The target is putative C-type lectin 2 from the pearl oyster Pinctada fucata, and the sequence used may be one domain of the protein. Its site consists of a helix with both nonpolar and charged side chains, together with several neighbouring loops.

Target sequence: MNWISLSTFLLFVAAAYGRCPSGWHQYLTNCFHLSRDKETMPNAEILCERIAKQYHGKGSLATVNDAGTDKFLMDLIDASNASSYFNGLNSLSEDGKWTWIRNGASATYINWASDQPNNRGGEELCALMNGAAIGQKFPGQGRKWTDDPCSSSFNYICEIPQLKVAGTGVVG

Starting 74-residue minibinder: MKMIKIKLSQLKKYVKEFKKTKKPIILLVKTPKGEYFFVLLDPKEVKVKKYVNDDDEDDEDLKLIKKIVDEILN

Folding the sequences together gives this model.
């Protein structure tokens, strides 16, 4: 007791409740992970859900509701070895209506490149977040979203809303 | 890989075709209640998942879809 004050103990407990898992990136209250593998969107969603369960979280492909989250994730993409990532935005349940897979909610923020969505490949479309490097080959698409068939294989971004530490674990 | 949207009444047809051909396919299955389910048919692993994850393991349509797929493939 003499070598650990109450205030020091409280700081360790607070840190444990707010920390993302190793290899995940925290933005505000949420944790994000950029995959190293490529998958179709339905497989990617299943994998995000499975990975999150290991940390007692409810995971999904990332939901991007504002420009701040978009910028944060784009900065991560630009630092990664891949250049295009699925998020959870899709038009699967209703043609022409873009909704988030996590909860089916209609999108209120989207960062389409100027000629997007272009509906290439017909139906069953998903959103890709493109890093800046994409703009070198496809001007105007860097740090913007484009659509692609959900059956295509790309890297993907998983999200866990603020991770809760189960039980009474204490860091330190 | 091919992905198609189908009604629940068509599920048996596509699962039987997969059993015969072994060609991977993703089915987006719409139920009469208006809910959607993924049925991922691949020789390596078959997966069934509700489109929106609400953790309802007792969902009657989820159970029905899993039963249909299992009865045809096993």
């Amino acid at each position: 007791m003499n070598w650990i004050s109450l205030s020091t103990f409280l700081l360790f407990v607070a840190a444990a409740y707010g920390r993302c898992p190793s290899g995940w990136h925290q933005y505000l209250t949420n944790c994000f992970h950029l995959s190293r593998d490529k998958e179709t969107m339905p497989n990617a969603e299943i994998l995000c859900e499975r990975i999150a369960k290991q940390y007692h979280g409810k995971g999904s492909l990332a939901t991007v509701n504002d420009a701040g989250t978009d910028k944060f994730l784009m900065d991560l993409i630009d630092a990664s070895n891949a250049s295009s990532y699925f998020n959870g935005l899709n038009s699967l349940s209703e043609d022409g209506k873009w909704t988030w897979i996590r909860n089916g909610a209609s999108a209120t923020y989207i960062n389409w490149a100027s000629d997007q969505p272009n509906n290439r490949g017909g139906e069953e479309l998903c959103a890709l977040m493109n890093g800046a490097a994409i703009g070198q080959k496809f001007p105007g698409q860097g740090r913007k979203w484009t659509d692609d068939p959900c059956s295509s294989s790309f890297n993907y971004i998983c999200e866990i809303p603020q991770l809760k530490v189960a039980g009474t674990g204490v860091v330190g | 890989m091919k992905m198609i949207k189908i009604k629940l009444s068509q599920l048996k047809k596509y699962v039987k075709e997969f059993k015969k051909t072994k060609k991977p396919i993703i089915l987006l299955v719409k139920t009469p209640k208006g809910e959607y389910f993924f049925v991922l048919l691949d020789p390596k692993e078959v997966k069934v998942k509700k489109y929106v994850n609400d953790d309802d393991e007792d969902d009657e349509d989820l159970k029905l879809i899993k039963k249909i797929v299992d009865e045809i493939l096993n």

The starting binder lays its strands across target Pro42 and Ile46 in the helix and target Leu92 in a loop, and forms salt bridges to target Glu49, Arg50 and Lys58. Every structure and binding outcome described here is computed rather than measured. Each design is made from, and compared with, the best one so far, called the baseline. Residues belong to the binder unless marked as the target's.

## Design 1: Tyr36Lys

Tyr36Lys causes a large predicted loss. In the third strand, tyrosine rests against target Ser93 and hydrogen-bonds to its backbone, whereas lysine only grazes that loop in this model. Leu40 also loses its contacts with the target helix, suggesting a disturbance beyond the mutated position.

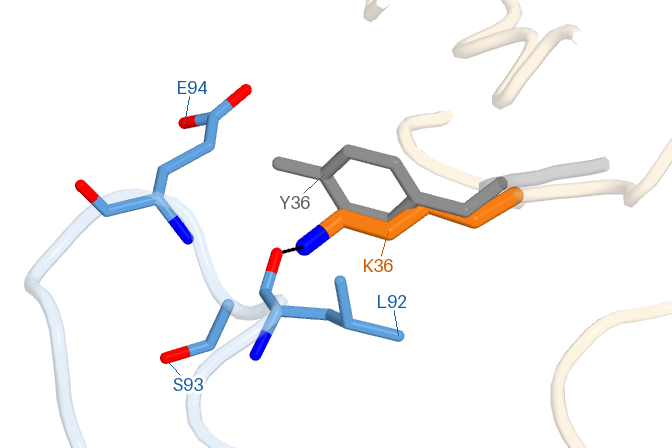
Tyr36Lys beside target Leu92, Ser93 and Glu94, with the old side chain gray, the new one orange and target residues blue. Here and below, any dashes link polar atoms that lie close in one sampled model; only those that persist from model to model count as bonds in the text.

## Design 2: Asn53Gly

Predicted affinity rises with Asn53Gly, which enters the baseline. This loop residue gives up packing against target Glu49 and now only brushes target Glu49, Ile101 and Arg102. The contacts do not explain the gain, though glycine may permit a backbone shape that suits the site.

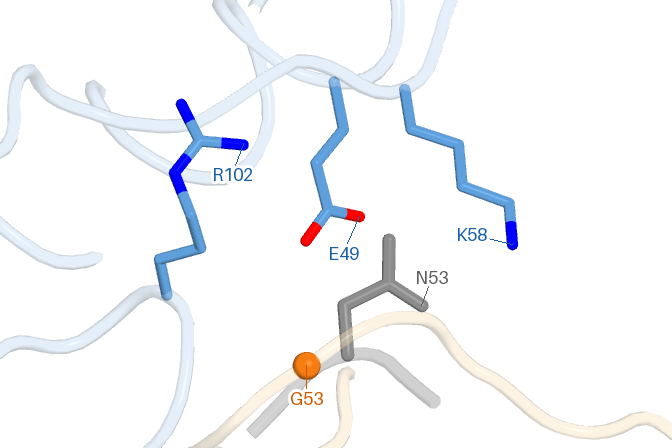
Asn53Gly with target Glu49, Lys58 and Arg102.

## Design 3: Lys5Glu

With Lys5Glu, the modelled interface deteriorates sharply. Lysine in the first strand donates a hydrogen bond to the backbone of target Leu92, which glutamate cannot replace. Met3 also loses contact with target Glu124, and a negative charge may be unwelcome near that acidic residue.

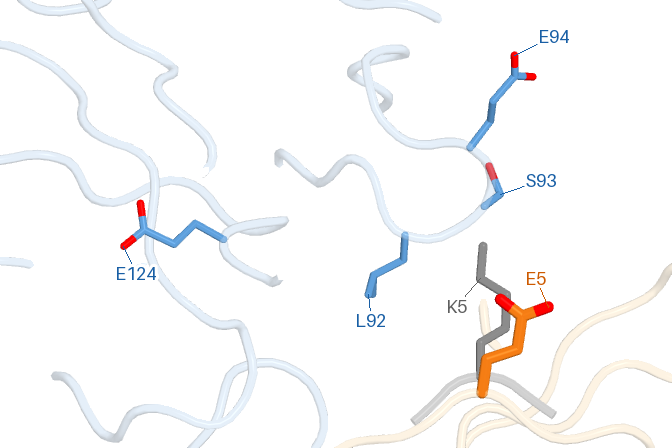
Lys5Glu near target Leu92, Ser93, Glu94 and Glu124.

## Design 4: Leu40Ile

Leu40Ile brings a predicted gain and is carried forward. This third-strand residue stays against target Pro42 and Asn43 but leaves target Ile46. Lys47 now packs against target Arg50 without the earlier close approach of their positive charges, so the benefit may be indirect.

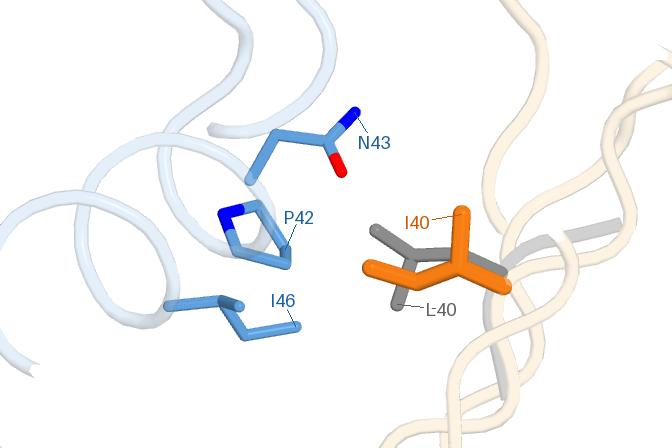
Leu40Ile with target Pro42, Asn43 and Ile46.

## Design 5: Lys47Phe

Predicted affinity falls with Lys47Phe. The ring preserves this fourth-strand position's packing against target Ile46 and Arg50, but cannot reproduce lysine's hydrogen bond to target Asn43. Nonpolar contact alone appears insufficient here.

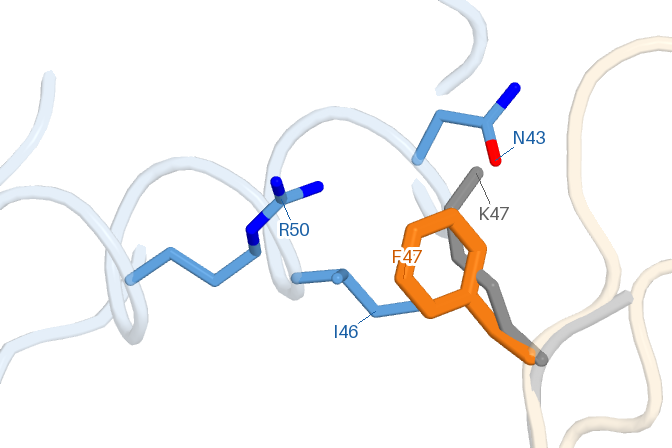
Lys47Phe beside target Asn43, Ile46 and Arg50.

## Design 6: Lys22Gly

Lys22Gly leaves predicted affinity about the same and is not retained. Neither residue makes a lasting contact with the target from this loop, which probably accounts for the indifference.

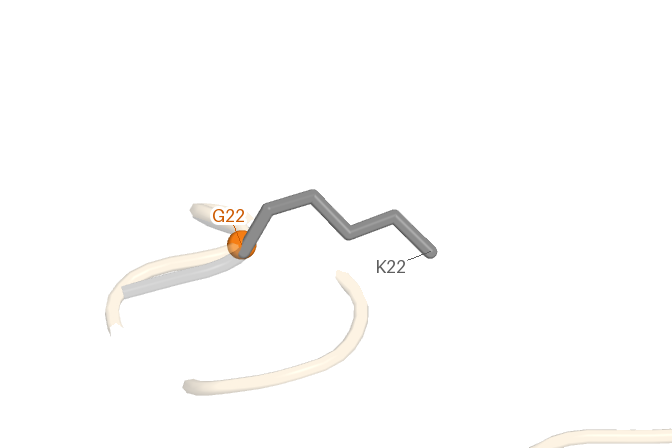
Lys22Gly, with no target residue near enough to draw.

## Design 7: Lys49Thr

Lys49Thr produces a predicted loss. From the fourth strand, lysine lies along target Glu45, Ile46 and Glu49, forming a salt bridge with the last. Threonine keeps only the contact with target Ile46, and seems to lack the reach and charge that this acidic stretch of helix favors.

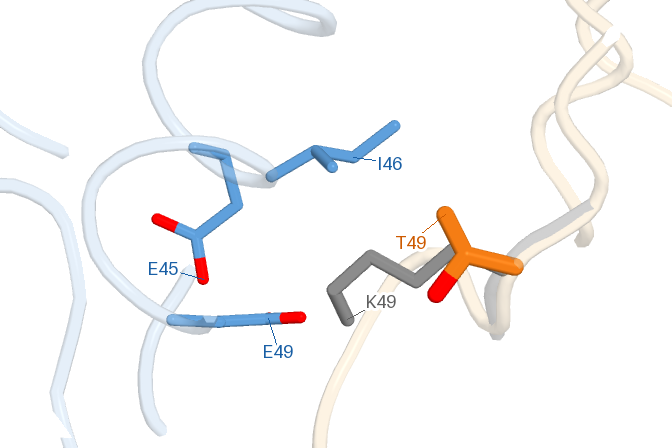
Lys49Thr with target Glu45, Ile46 and Glu49.

## Design 8: Tyr36Lys

Tyr36Lys, now on a baseline containing Gly53 and Ile40, leaves the modelled interface about as good as before and is not adopted. This time lysine hydrogen-bonds to the backbones of target Leu92 and Ser93, taking over tyrosine's polar role. The contrast with design 1 suggests that bonding to this loop matters more than the ring, and that a mutation's effect depends on its background.

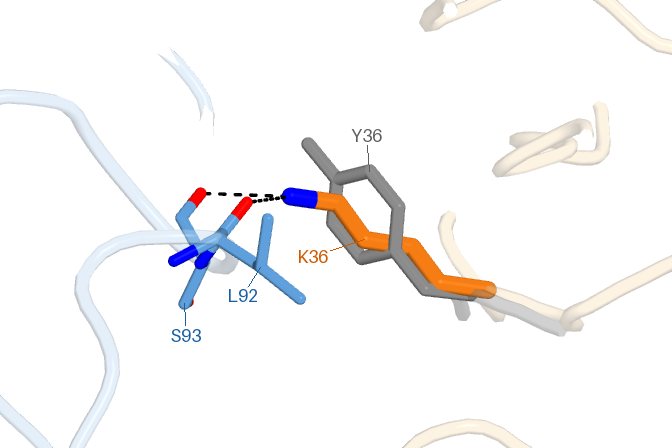
Tyr36Lys next to target Leu92 and Ser93.

## Design 9: Met1Gln + Tyr51Met + Asp54Tyr

The modelled interface improves with Met1Gln + Tyr51Met + Asp54Tyr, and all three loop mutations join the baseline. Position 1 remains marginal to the interface. Met51 keeps tyrosine's nonpolar contacts with target Leu92 and Ile101 while dropping its hydrogen bond to target Asn90. Tyr54 exchanges a salt bridge with target Lys58 for a hydrogen bond to that residue's backbone and packing against target Lys58 and Gly59.

Elsewhere, Phe38 reaches target Met41 and Lys49 adds a salt bridge to target Glu45, although Asp55 approaches the like-charged target Glu49. No single mutation can be given the credit.

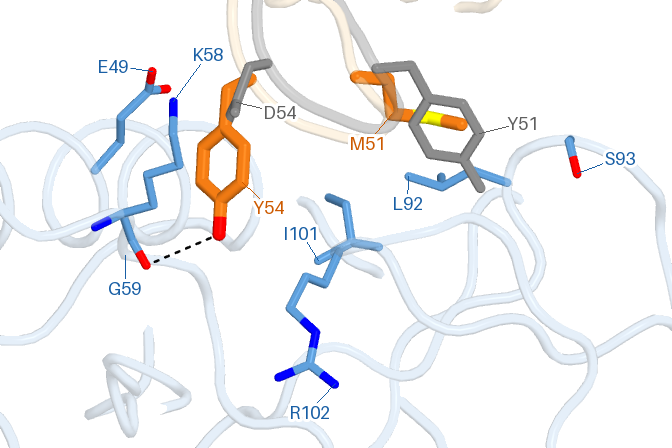
Tyr51Met + Asp54Tyr among target residues including Lys58, Gly59, Leu92 and Ile101.

## Design 10: Glu45Phe + Lys49Arg + Gly53Ala

Predicted affinity falls steeply with Glu45Phe + Lys49Arg + Gly53Ala. Arg49 preserves lysine's salt bridges, but Phe45, in a loop, forfeits the one to target Arg50. Gly53 by now makes backbone-to-backbone hydrogen bonds with target Ile101 and Arg102, and alanine loses them. These missing polar contacts are plausible causes, though their effects cannot be separated.

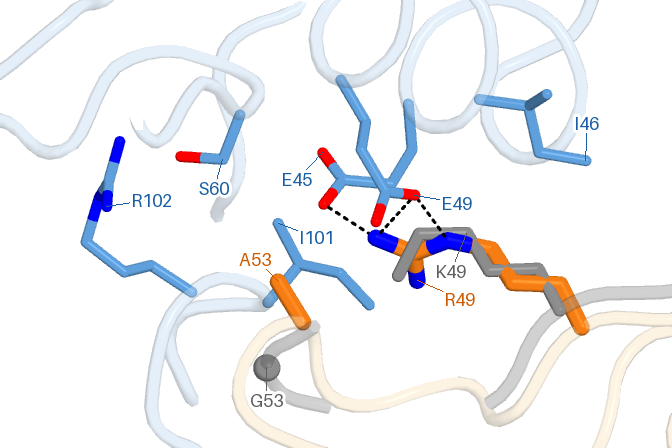
Lys49Arg + Gly53Ala with target Glu45, Ile46, Glu49, Ser60, Ile101 and Arg102.

## Design 11: Met3Leu

Met3Leu gives no clear predicted gain or loss, so methionine stays. Leucine in the first strand still meets target Pro42 and Glu124, though no longer target Leu92. A similarly sized nonpolar side chain apparently serves about as well.

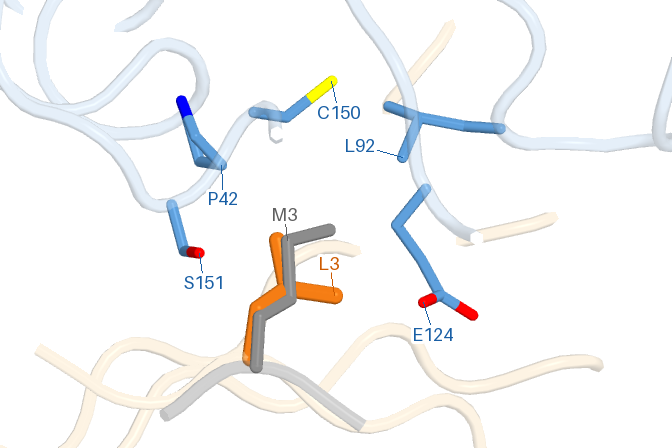
Met3Leu amid target Pro42, Leu92, Glu124, Cys150 and Ser151.

## Design 12: Leu28Ile

Predicted affinity holds roughly steady with Leu28Ile, and the baseline is unchanged. Both isomers contact target Leu92 from the second strand. Met3 shifts from target Leu92 toward target Cys150 and Ser151, and Met51 leaves target Ile101, with little net effect.

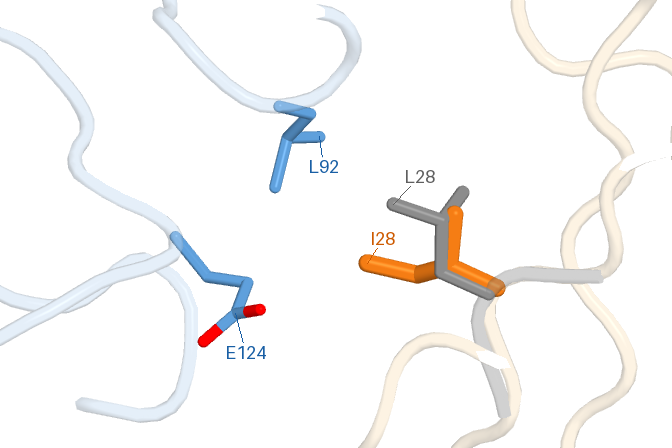
Leu28Ile near target Leu92 and Glu124.

## Design 13: Ile26Gly + Lys49Glu + Tyr54Glu

Ile26Gly + Lys49Glu + Tyr54Glu results in a large predicted loss. The binder cannot be placed reliably, so only the old contacts offer clues. Glycine removes the second-strand side chain that covers target Thr40 and Pro42, and may destabilize the sheet. Glu49 reverses a charge facing target Glu45 and Glu49, while Glu54 removes the ring lying against target Lys58 and Gly59. Any of these could contribute.

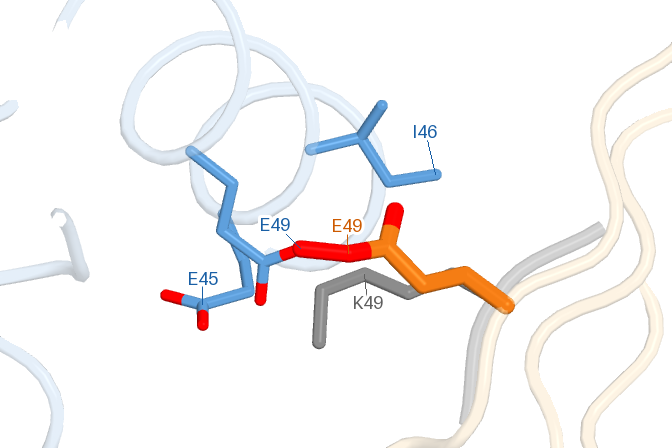
Lys49Glu with target Glu45, Ile46 and Glu49.

## Design 14: Tyr36Met + Met51Tyr + Gly53Asn

The modelled interface deteriorates with Tyr36Met + Met51Tyr + Gly53Asn. Met36 touches target Ser93 without a hydrogen bond, and Asn53 keeps the backbone bond to target Arg102 but not to target Ile101. Tyr51 recovers its hydrogen bond to target Asn90, while Lys49 loses its bridge to target Glu45. Together, the lost contacts seem to outweigh those regained.

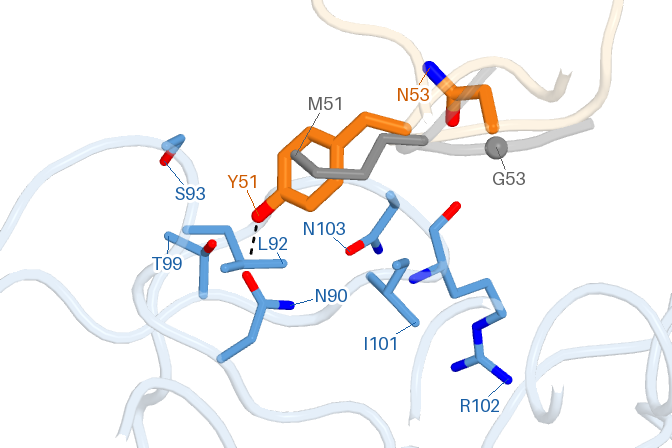
Met51Tyr + Gly53Asn among target residues including Asn90, Leu92, Ile101 and Arg102.

## Design 15: Phe38Val

With Phe38Val, predicted affinity falls sharply. The third-strand ring spans target Met41, Pro42, Leu92 and Ile101, whereas valine reaches only the proline. Met51 also loses contact with target Ile101. A large side chain appears necessary to cover this nonpolar patch between the helix and loops.

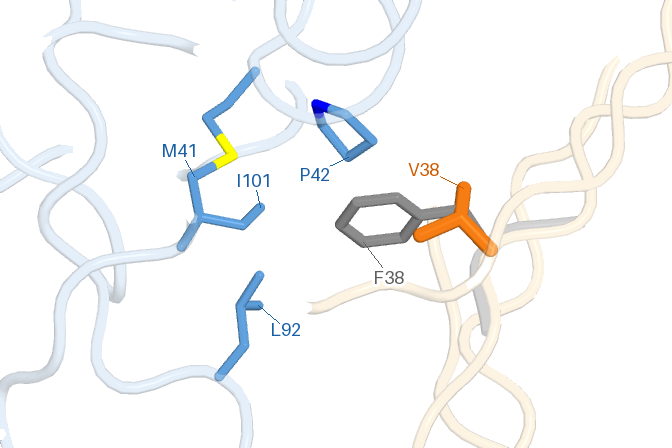
Phe38Val with target Met41, Pro42, Leu92 and Ile101.

## Design 16: Gln1Leu + Glu45Asp + Gly53Gln

A large predicted loss follows Gln1Leu + Glu45Asp + Gly53Gln. Leu1 gains a backbone hydrogen bond to target Ser151. Asp45 keeps its charge yet loses the bridge to target Arg50, perhaps because it is shorter, and Gln53 loses the backbone bonds to target Ile101 and Arg102. As in design 10, positions 45 and 53 change together, so their shares remain unresolved.

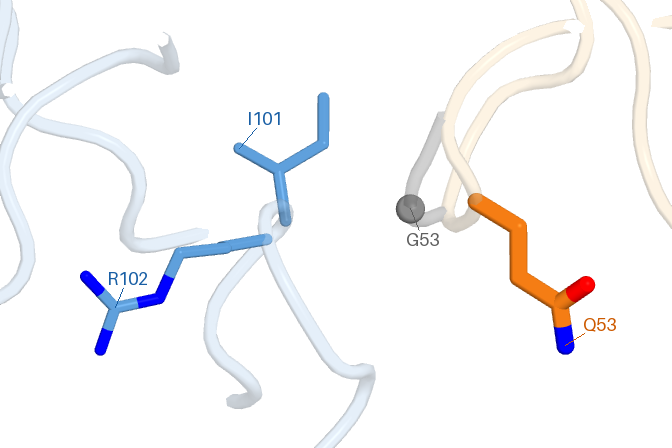
Gly53Gln beside target Ile101 and Arg102.

## Design 17: Tyr54His

Tyr54His makes little difference to predicted affinity and is not kept. Histidine still lies against target Lys58 and Gly59 but lacks tyrosine's hydrogen bond, suggesting that this bond is dispensable when a ring maintains the packing.

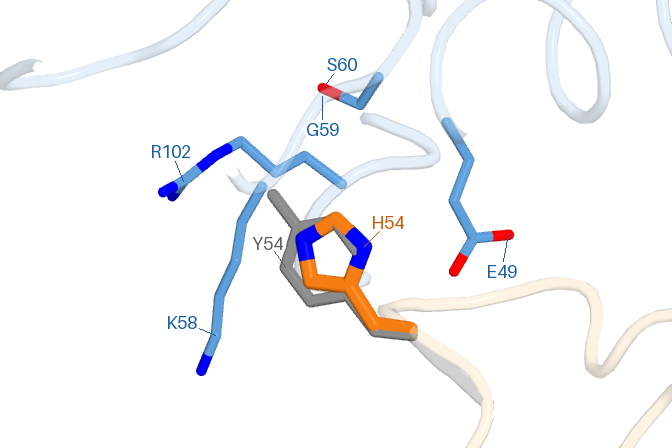
Tyr54His near target Glu49, Lys58, Gly59, Ser60 and Arg102.

## Design 18: Lys5Arg

Predicted affinity is essentially unchanged by Lys5Arg, so lysine remains. Arginine preserves the hydrogen bond to the backbone of target Leu92 and adds contact with target Glu94. Set against Lys5Glu, this suggests that either long, positively charged donor suits the position.

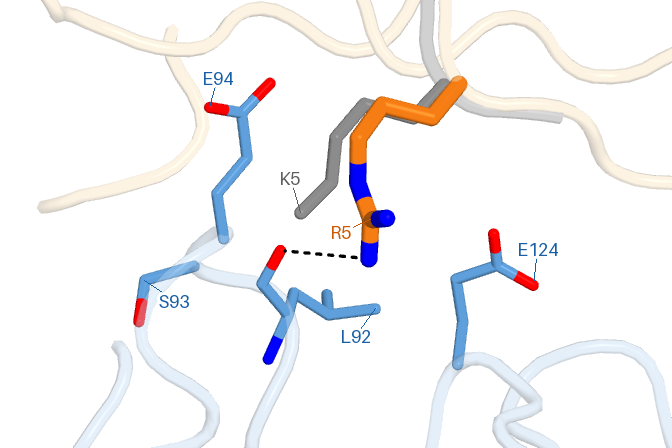
Lys5Arg with target Leu92, Ser93, Glu94 and Glu124.

## Final design and target preferences

Design 9 is the best overall. It carries Met1Gln + Leu40Ile + Tyr51Met + Asn53Gly + Asp54Tyr, with a confidently modelled interface and a large predicted gain over the start.

Final sequence: QKMIKIKLSQLKKYVKEFKKTKKPIILLVKTPKGEYFFVILDPKEVKVKKMVGYDDEDDEDLKLIKKIVDEILN

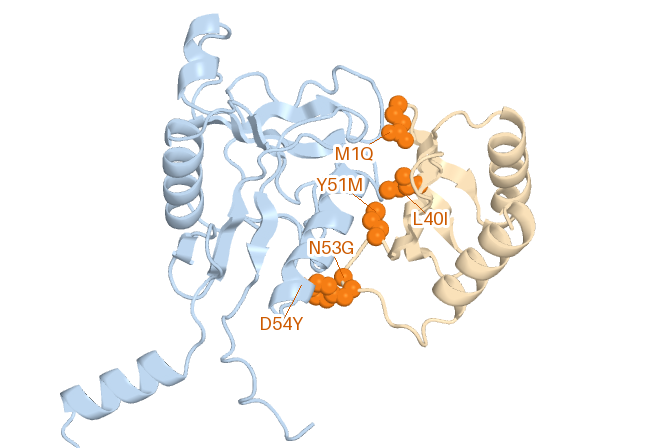
The final complex, with the target pale blue, the binder pale orange and side chains that differ from the start as orange spheres.

The predictions favor a nonpolar sheet face over target Pro42, Leu92 and Ile101, centred on a large side chain such as Phe38 and supported by Met3, Ile26, Leu28, Ile40 and Met51. Positions 3 and 28 tolerate conservative swaps, while position 40 prefers isoleucine to leucine. The backbone of target Leu92 and Ser93 is best met by hydrogen-bonding side chains: lysine or arginine at position 5, and tyrosine, more dependably than lysine, at 36.

Along the target helix, the models favor Lys47 for its hydrogen bond, a long positive side chain at 49 facing the target's glutamates and, less certainly, glutamate at 45 reaching target Arg50. The binder loop fares best with glycine at 53 and accepts tyrosine or histidine at 54. The predictions argue against shrinking Phe38, placing an acid at 5, or removing the polar contacts of Lys47 and Lys49. Combinations that replace Gly53 or strip away the Ile26 side chain also fare poorly.